# Designing a minibinder around a tryptophan of glutaredoxin-like protein DUF836

A tryptophan, flanked by a tyrosine and an arginine, sits in a loop of the target, the glutaredoxin-like protein DUF836 from *Marihabitans asiaticum*. The site also includes a histidine, a leucine and several acidic residues. An 86-residue minibinder faces it with its third and fourth helices.

Target sequence: MSARHRAAMTGWQPGATISVISRDGCHLCDDVEGVVARVAADLDVRWERVDVDADPELVERYGEEVPVTFVGGRQHDYWRIDEARLRAAVADLPSS

Starting binder: MEEEIREFLRKYLPGELEEKFEVFMEILRRYASEEEEREFLGFAFRLVKRALKELRNSEDKEAVLERMEEKFHFFFDVVEEFFVLQ

This is the structural model for those sequences.
Amino acid sequence: MSARHRAAMTGWQPGATISVISRDGCHLCDDVEGVVARVAADLDVRWERVDVDADPELVERYGEEVPVTFVGGRQHDYWRIDEARLRAAVADLPSS
Amino acid sequence: MEEEIREFLRKYLPGELEEKFEVFMEILRRYASEEEEREFLGFAFRLVKRALKELRNSEDKEAVLERMEEKFHFFFDVVEEFFVLQ
């Protein structure tokens, strides 16, 4: 069974340059959101927080991996965030 | 939850993860608030429950265990970074 089958079953898609799937009362999530908010402000890009518990499909897919960070629609990291890597990933995004 | 995680690791993923779990518990004891301890111990317990569910449902149990071993290593590393290295 491949990641392709899993991905094809989800309806949710990242809606911002940086998206964080997060949970209330989660200390790892708070930490990642702080880093993401700072980087997004510095680089003048949109970011969004997505509540994993508002969508049962997100819980099934990502519930054990929150916080999950997406950059440019691609999964970037989970549980952990490295500010330098995040900045590089945003910088590498194609210009439109 | 602590003993259930320990027994899972001993039975299914013996070796380094058993030792890393004891380090993880020591980190929580020394550095975590009561709320944080419940949160991170609960997370580890849910990884065990996910692993057991996947083992029951999978035709390739070795692949499940290999993936879960990588996840446990990563999770324990993240916890150490969260409390000790940052």

Every structure and binding effect described here is a computational prediction, with nothing measured. Each mutant alters one binder residue in the best design so far and is compared with that design.

## 1. What does asparagine in place of Phe74 do?

Phe74, on the binder's fourth helix, rests against the target's Tyr78, Trp79 and Arg80. Predicted binding is improved, and the mutation is kept. Asn74 still touches Trp79 and forms hydrogen bonds with Tyr78 and Arg80, which may make up for the lost ring.

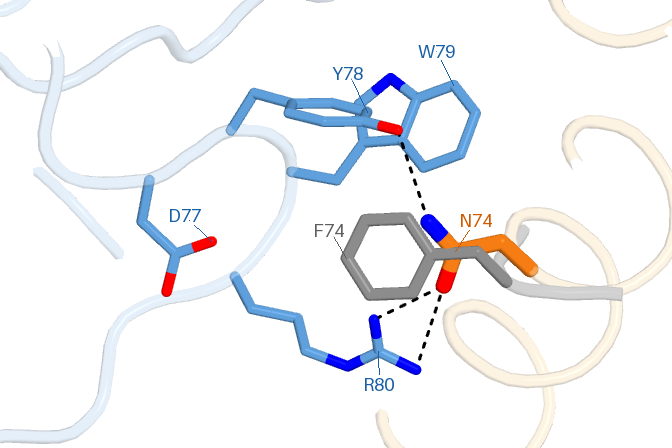
Asparagine in place of Phe74 beside Tyr78, Trp79 and Arg80, with the old side chain gray, the new one orange and target residues blue. Only one of the repeated predictions is pictured each time, with dashes for its possible hydrogen bonds; only those that persist from model to model count as bonds in the text.

## 2. What happens with arginine in place of Glu81?

Glu81, on the same helix, forms a salt bridge with the target's Arg80. Reversing its charge is computed to be strongly unfavorable. Arg81 finds no lasting contact, the binder shifts, and its Glu39 loses the hydrogen bonds to the target's His27. Repulsion from Arg80 is a likely cause.

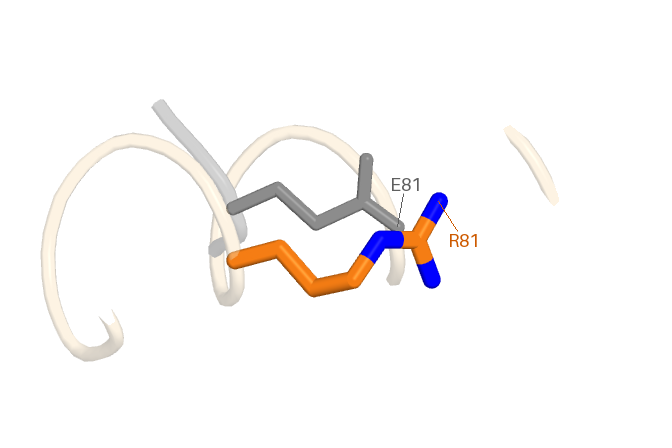
Arginine in place of Glu81, with the old binder laid onto the new pose and no target residue near enough to draw.

## 3. How does glutamine in place of Glu36 fare?

Glu36, on the third helix, lies against the target's His27. Predicted binding is essentially unchanged, so the glutamate stays. Gln36 makes the same contact, suggesting that the charge matters little here.

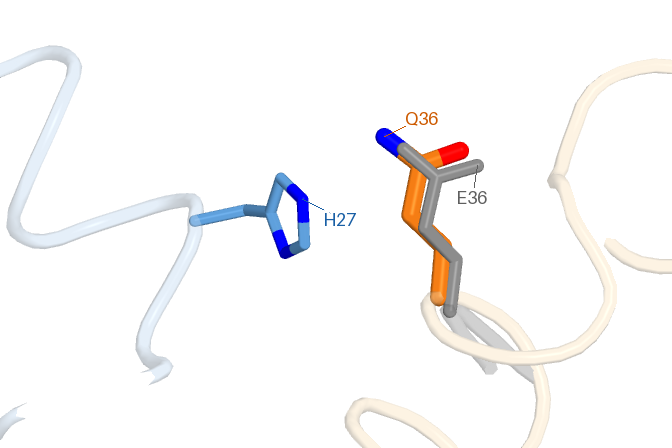
Glutamine in place of Glu36, beside the target's His27.

## 4. What about tryptophan in place of Phe75?

Phe75, on the fourth helix, packs against the target's Trp79. With the larger ring, predicted binding is reduced. Trp75 keeps that contact and also reaches the target's Leu28, so the contacts do not explain the loss; crowding is one possibility.

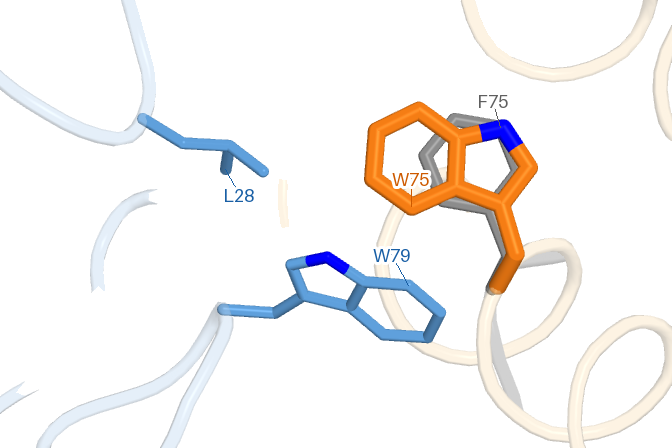
Tryptophan in place of Phe75, with the target's Leu28 and Trp79.

## 5. What follows from leucine in place of Phe40?

From the third helix, Phe40 meets the target's Leu28. Predicted binding is sharply reduced in this mutant. Leu40 still touches Leu28, and the binder's Glu35 now reaches the target's His27, neither of which explains the drop. Perhaps the flat ring fills this space more snugly.

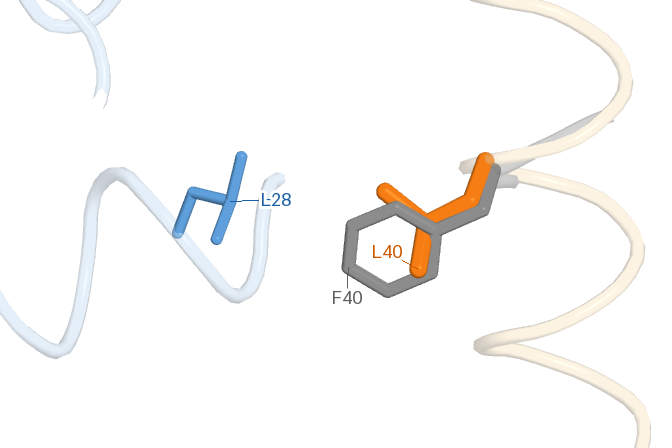
Leucine in place of Phe40, next to the target's Leu28.

## 6. What is the effect of glutamate in place of Arg50?

Arg50, on the third helix, forms salt bridges with the target's Glu60 and Glu64, hydrogen-bonds to the Glu60 backbone and lies along Glu64. The mutation is computed to be highly unfavorable. Glu50 only grazes Glu64, and the binder's Lys53 loses its bridge to Glu60, although its Arg46 gains one to Glu64. This acidic patch probably repels another carboxylate.

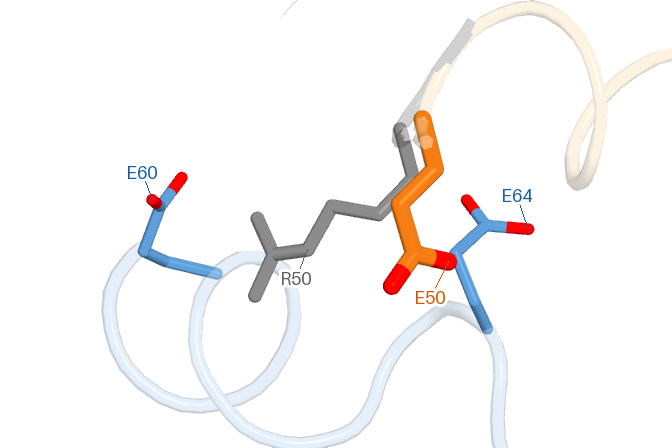
Glutamate in place of Arg50, with the target's Glu60 and Glu64.

## 7. How does valine in place of Glu39 compare?

Glu39, on the third helix, touches the target's Cys26 and His27 and hydrogen-bonds to both the backbone and the side chain of His27. Predicted binding is reduced. Val39 still meets His27, as the binder's Phe40 now does too, but its hydrocarbon side chain cannot form hydrogen bonds, which likely accounts for the loss.

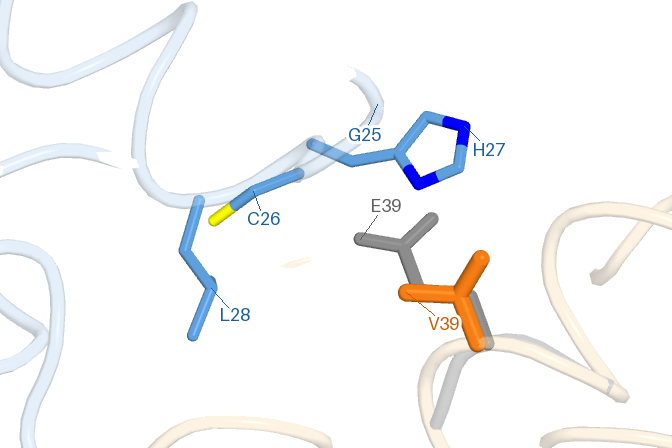
Valine in place of Glu39, near the target's Gly25, Cys26, His27 and Leu28.

## 8. What does methionine in place of Phe43 do?

Phe43, also on the third helix, contacts the target's Glu64 and Trp79. The swap is computed to be favorable, and this mutant becomes the best design so far. Met43 trades both contacts for one with the target's Leu28. Its flexible, unbranched chain may settle more easily than a rigid ring.

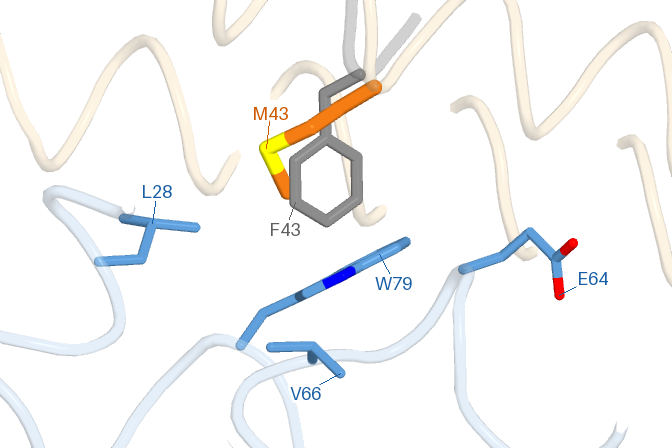
Methionine in place of Phe43, among the target's Leu28, Glu64, Val66 and Trp79.

## 9. What happens with tryptophan in place of Asn74?

Asn74 touches the target's Trp79 and hydrogen-bonds to its Tyr78 and Arg80. Predicted binding is reduced, so asparagine remains. Trp74 leans on Tyr78 and Trp79 but makes neither hydrogen bond and loses touch with Arg80. Its packing apparently does not compensate.

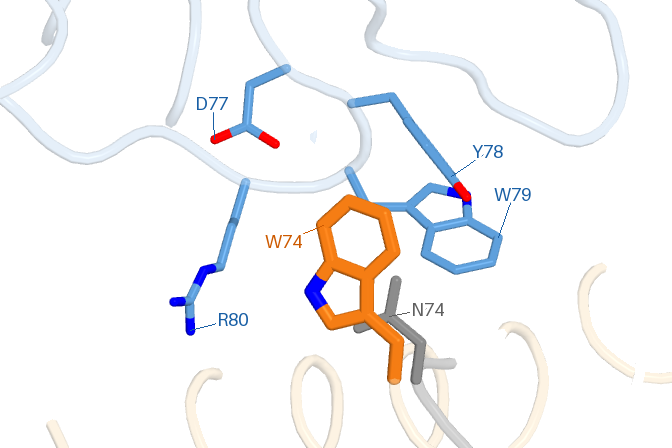
Tryptophan in place of Asn74, beside the target's Asp77, Tyr78, Trp79 and Arg80.

## 10. How does leucine in place of Met43 fare?

Met43 rests on the target's Leu28. This exchange of hydrophobic residues is computed to be unfavorable. Leu43 has no persistent contact with the target, probably because its shorter, branched chain lacks methionine's reach.

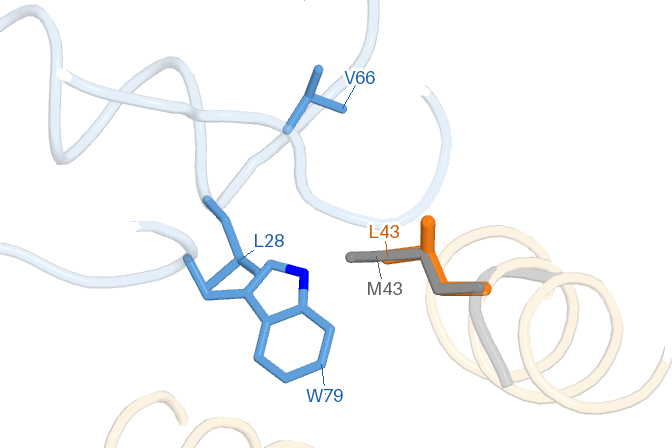
Leucine in place of Met43, with the target's Leu28, Val66 and Trp79.

## 11. What about isoleucine in place of Arg50?

Arg50 pairs with the target's Glu60 and Glu64 and bonds to the Glu60 backbone. With isoleucine, predicted binding is reduced, though less than with glutamate. Ile50 only packs against Glu64; again the binder's Arg46 gains a bridge to Glu64 while its Lys53 loses one to Glu60. Together, the two mutants suggest that removing the positive charge is costly and reversing it costlier.

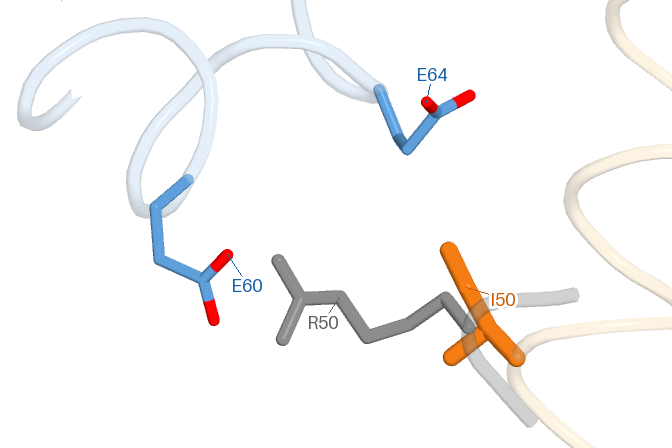
Isoleucine in place of Arg50, with the target's Glu60 and Glu64.

## 12. What follows from tyrosine in place of Phe40?

Phe40 sits against the target's Leu28. Adding a hydroxyl is computed to be unfavorable, although milder than the change to leucine. Tyr40 keeps the contact, leaving the cause unclear. The ring may preserve the fit in part while the hydroxyl suits its nonpolar neighbor poorly.

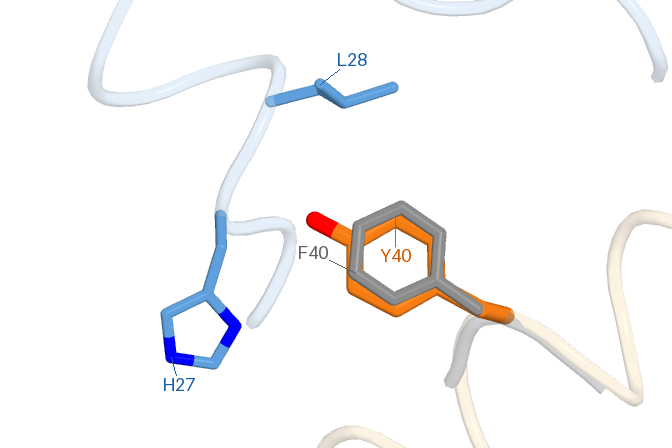
Tyrosine in place of Phe40, near the target's His27 and Leu28.

## 13. What is the effect of tyrosine in place of Arg46?

Arg46, on the third helix, lies close to the target's Arg23, which carries the same charge. Predicted binding is reduced. Tyr46 touches the target's Glu64, and the binder's Gln86 gains a hydrogen bond to the target's Asp31, but Asn74 loses its bond to Tyr78. Arginine's attraction to the nearby acidic patch may outweigh its repulsion from Arg23.

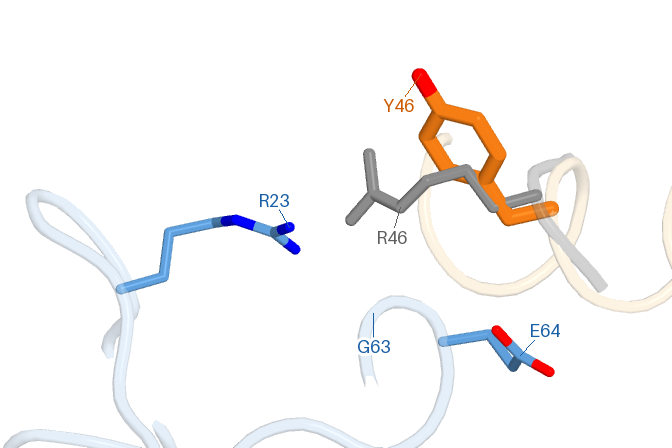
Tyrosine in place of Arg46, with the target's Arg23, Gly63 and Glu64.

## 14. How does aspartate in place of Glu39 compare?

Glu39 contacts the target's Cys26 and hydrogen-bonds to the backbone and side chain of its His27. Shortening it by one carbon improves predicted binding, and the mutation is carried forward. Asp39 retains all these contacts, and the binder's Arg46 now packs against the target's Arg23. The contacts say little about the gain, but a shorter chain may hold the same bonds with less loss of freedom.

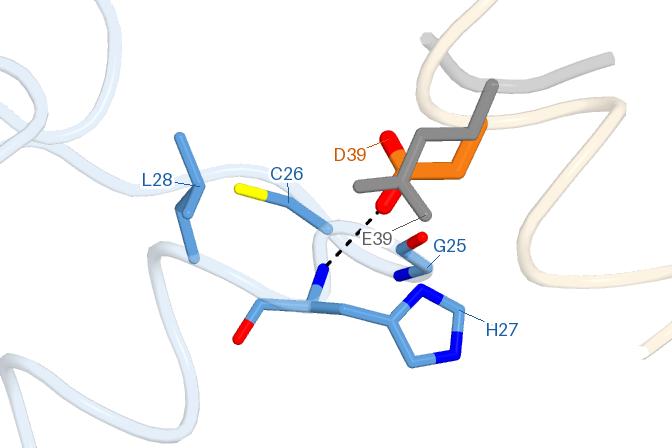
Aspartate in place of Glu39, near the target's Gly25, Cys26, His27 and Leu28.

## 15. What does phenylalanine in place of Asn74 do?

In the best design so far, Asn74 touches the target's Trp79 and hydrogen-bonds to Arg80, but no longer to Tyr78. Restoring the original residue leaves predicted binding about unchanged, and asparagine is retained. Phe74 contacts all three target residues, while the binder's Lys71 loses touch with Trp79. Asparagine's earlier advantage seems to depend on its surroundings, possibly on the bond to Tyr78.

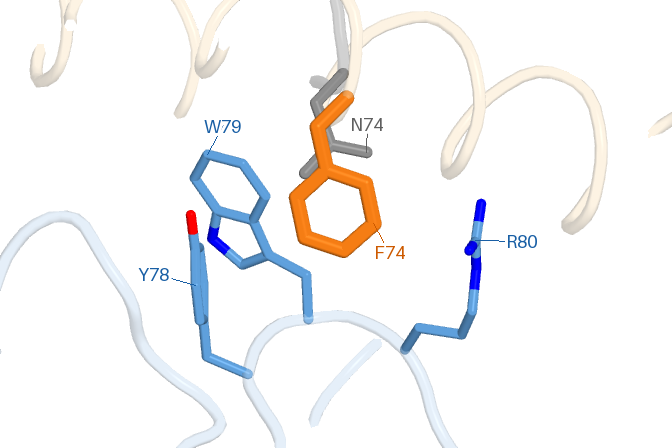
Phenylalanine in place of Asn74, beside the target's Tyr78, Trp79 and Arg80.

## 16. What happens with tyrosine in place of Phe82?

Phe82, on the fourth helix, touches the target's His27, Leu28 and Asp31. The mutation is computed to be roughly neutral and is not adopted. Tyr82 keeps only the Leu28 contact, hinting that the other two contribute little.

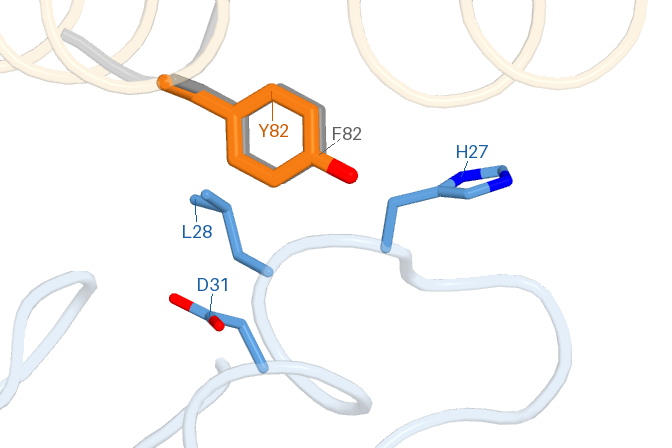
Tyrosine in place of Phe82, with the target's His27, Leu28 and Asp31.

## What does this target want from a binder?

The best design overall is mutant 14, which combines Asp39, Met43 and Asn74. Its predicted binding is greatly improved over the start, and its interface is modelled with confidence.

Final binder: MEEEIREFLRKYLPGELEEKFEVFMEILRRYASEEEERDFLGMAFRLVKRALKELRNSEDKEAVLERMEEKFHNFFDVVEEFFVLQ

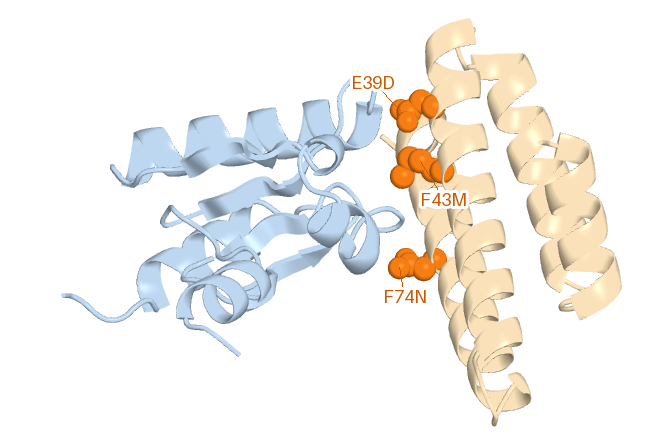
The final complex, with the target pale blue, the binder pale orange and the side chains that differ from the start as orange spheres.

The predictions favor close hydrophobic packing around the target's Leu28 and Trp79. On the binder, that means phenylalanine at 40 and 75 and methionine at 43, alongside the untested Leu47 and Val78. They disfavor leucine or tyrosine at 40, leucine or phenylalanine at 43, and tryptophan at 74 or 75.

Around this core, they favor matched polar partners: a short carboxylate at binder position 39 for the target's His27, arginines at 46 and 50 near its Glu60 and Glu64, and glutamate at 81 for its Arg80. Charge reversals at 50 and 81 are especially to be avoided, and uncharged replacements at 39, 46 and 50 also reduce predicted binding.

There is more freedom elsewhere on the binder, where the predictions accept glutamate or glutamine at 36, phenylalanine or tyrosine at 82 and, in the final setting, asparagine or phenylalanine at 74.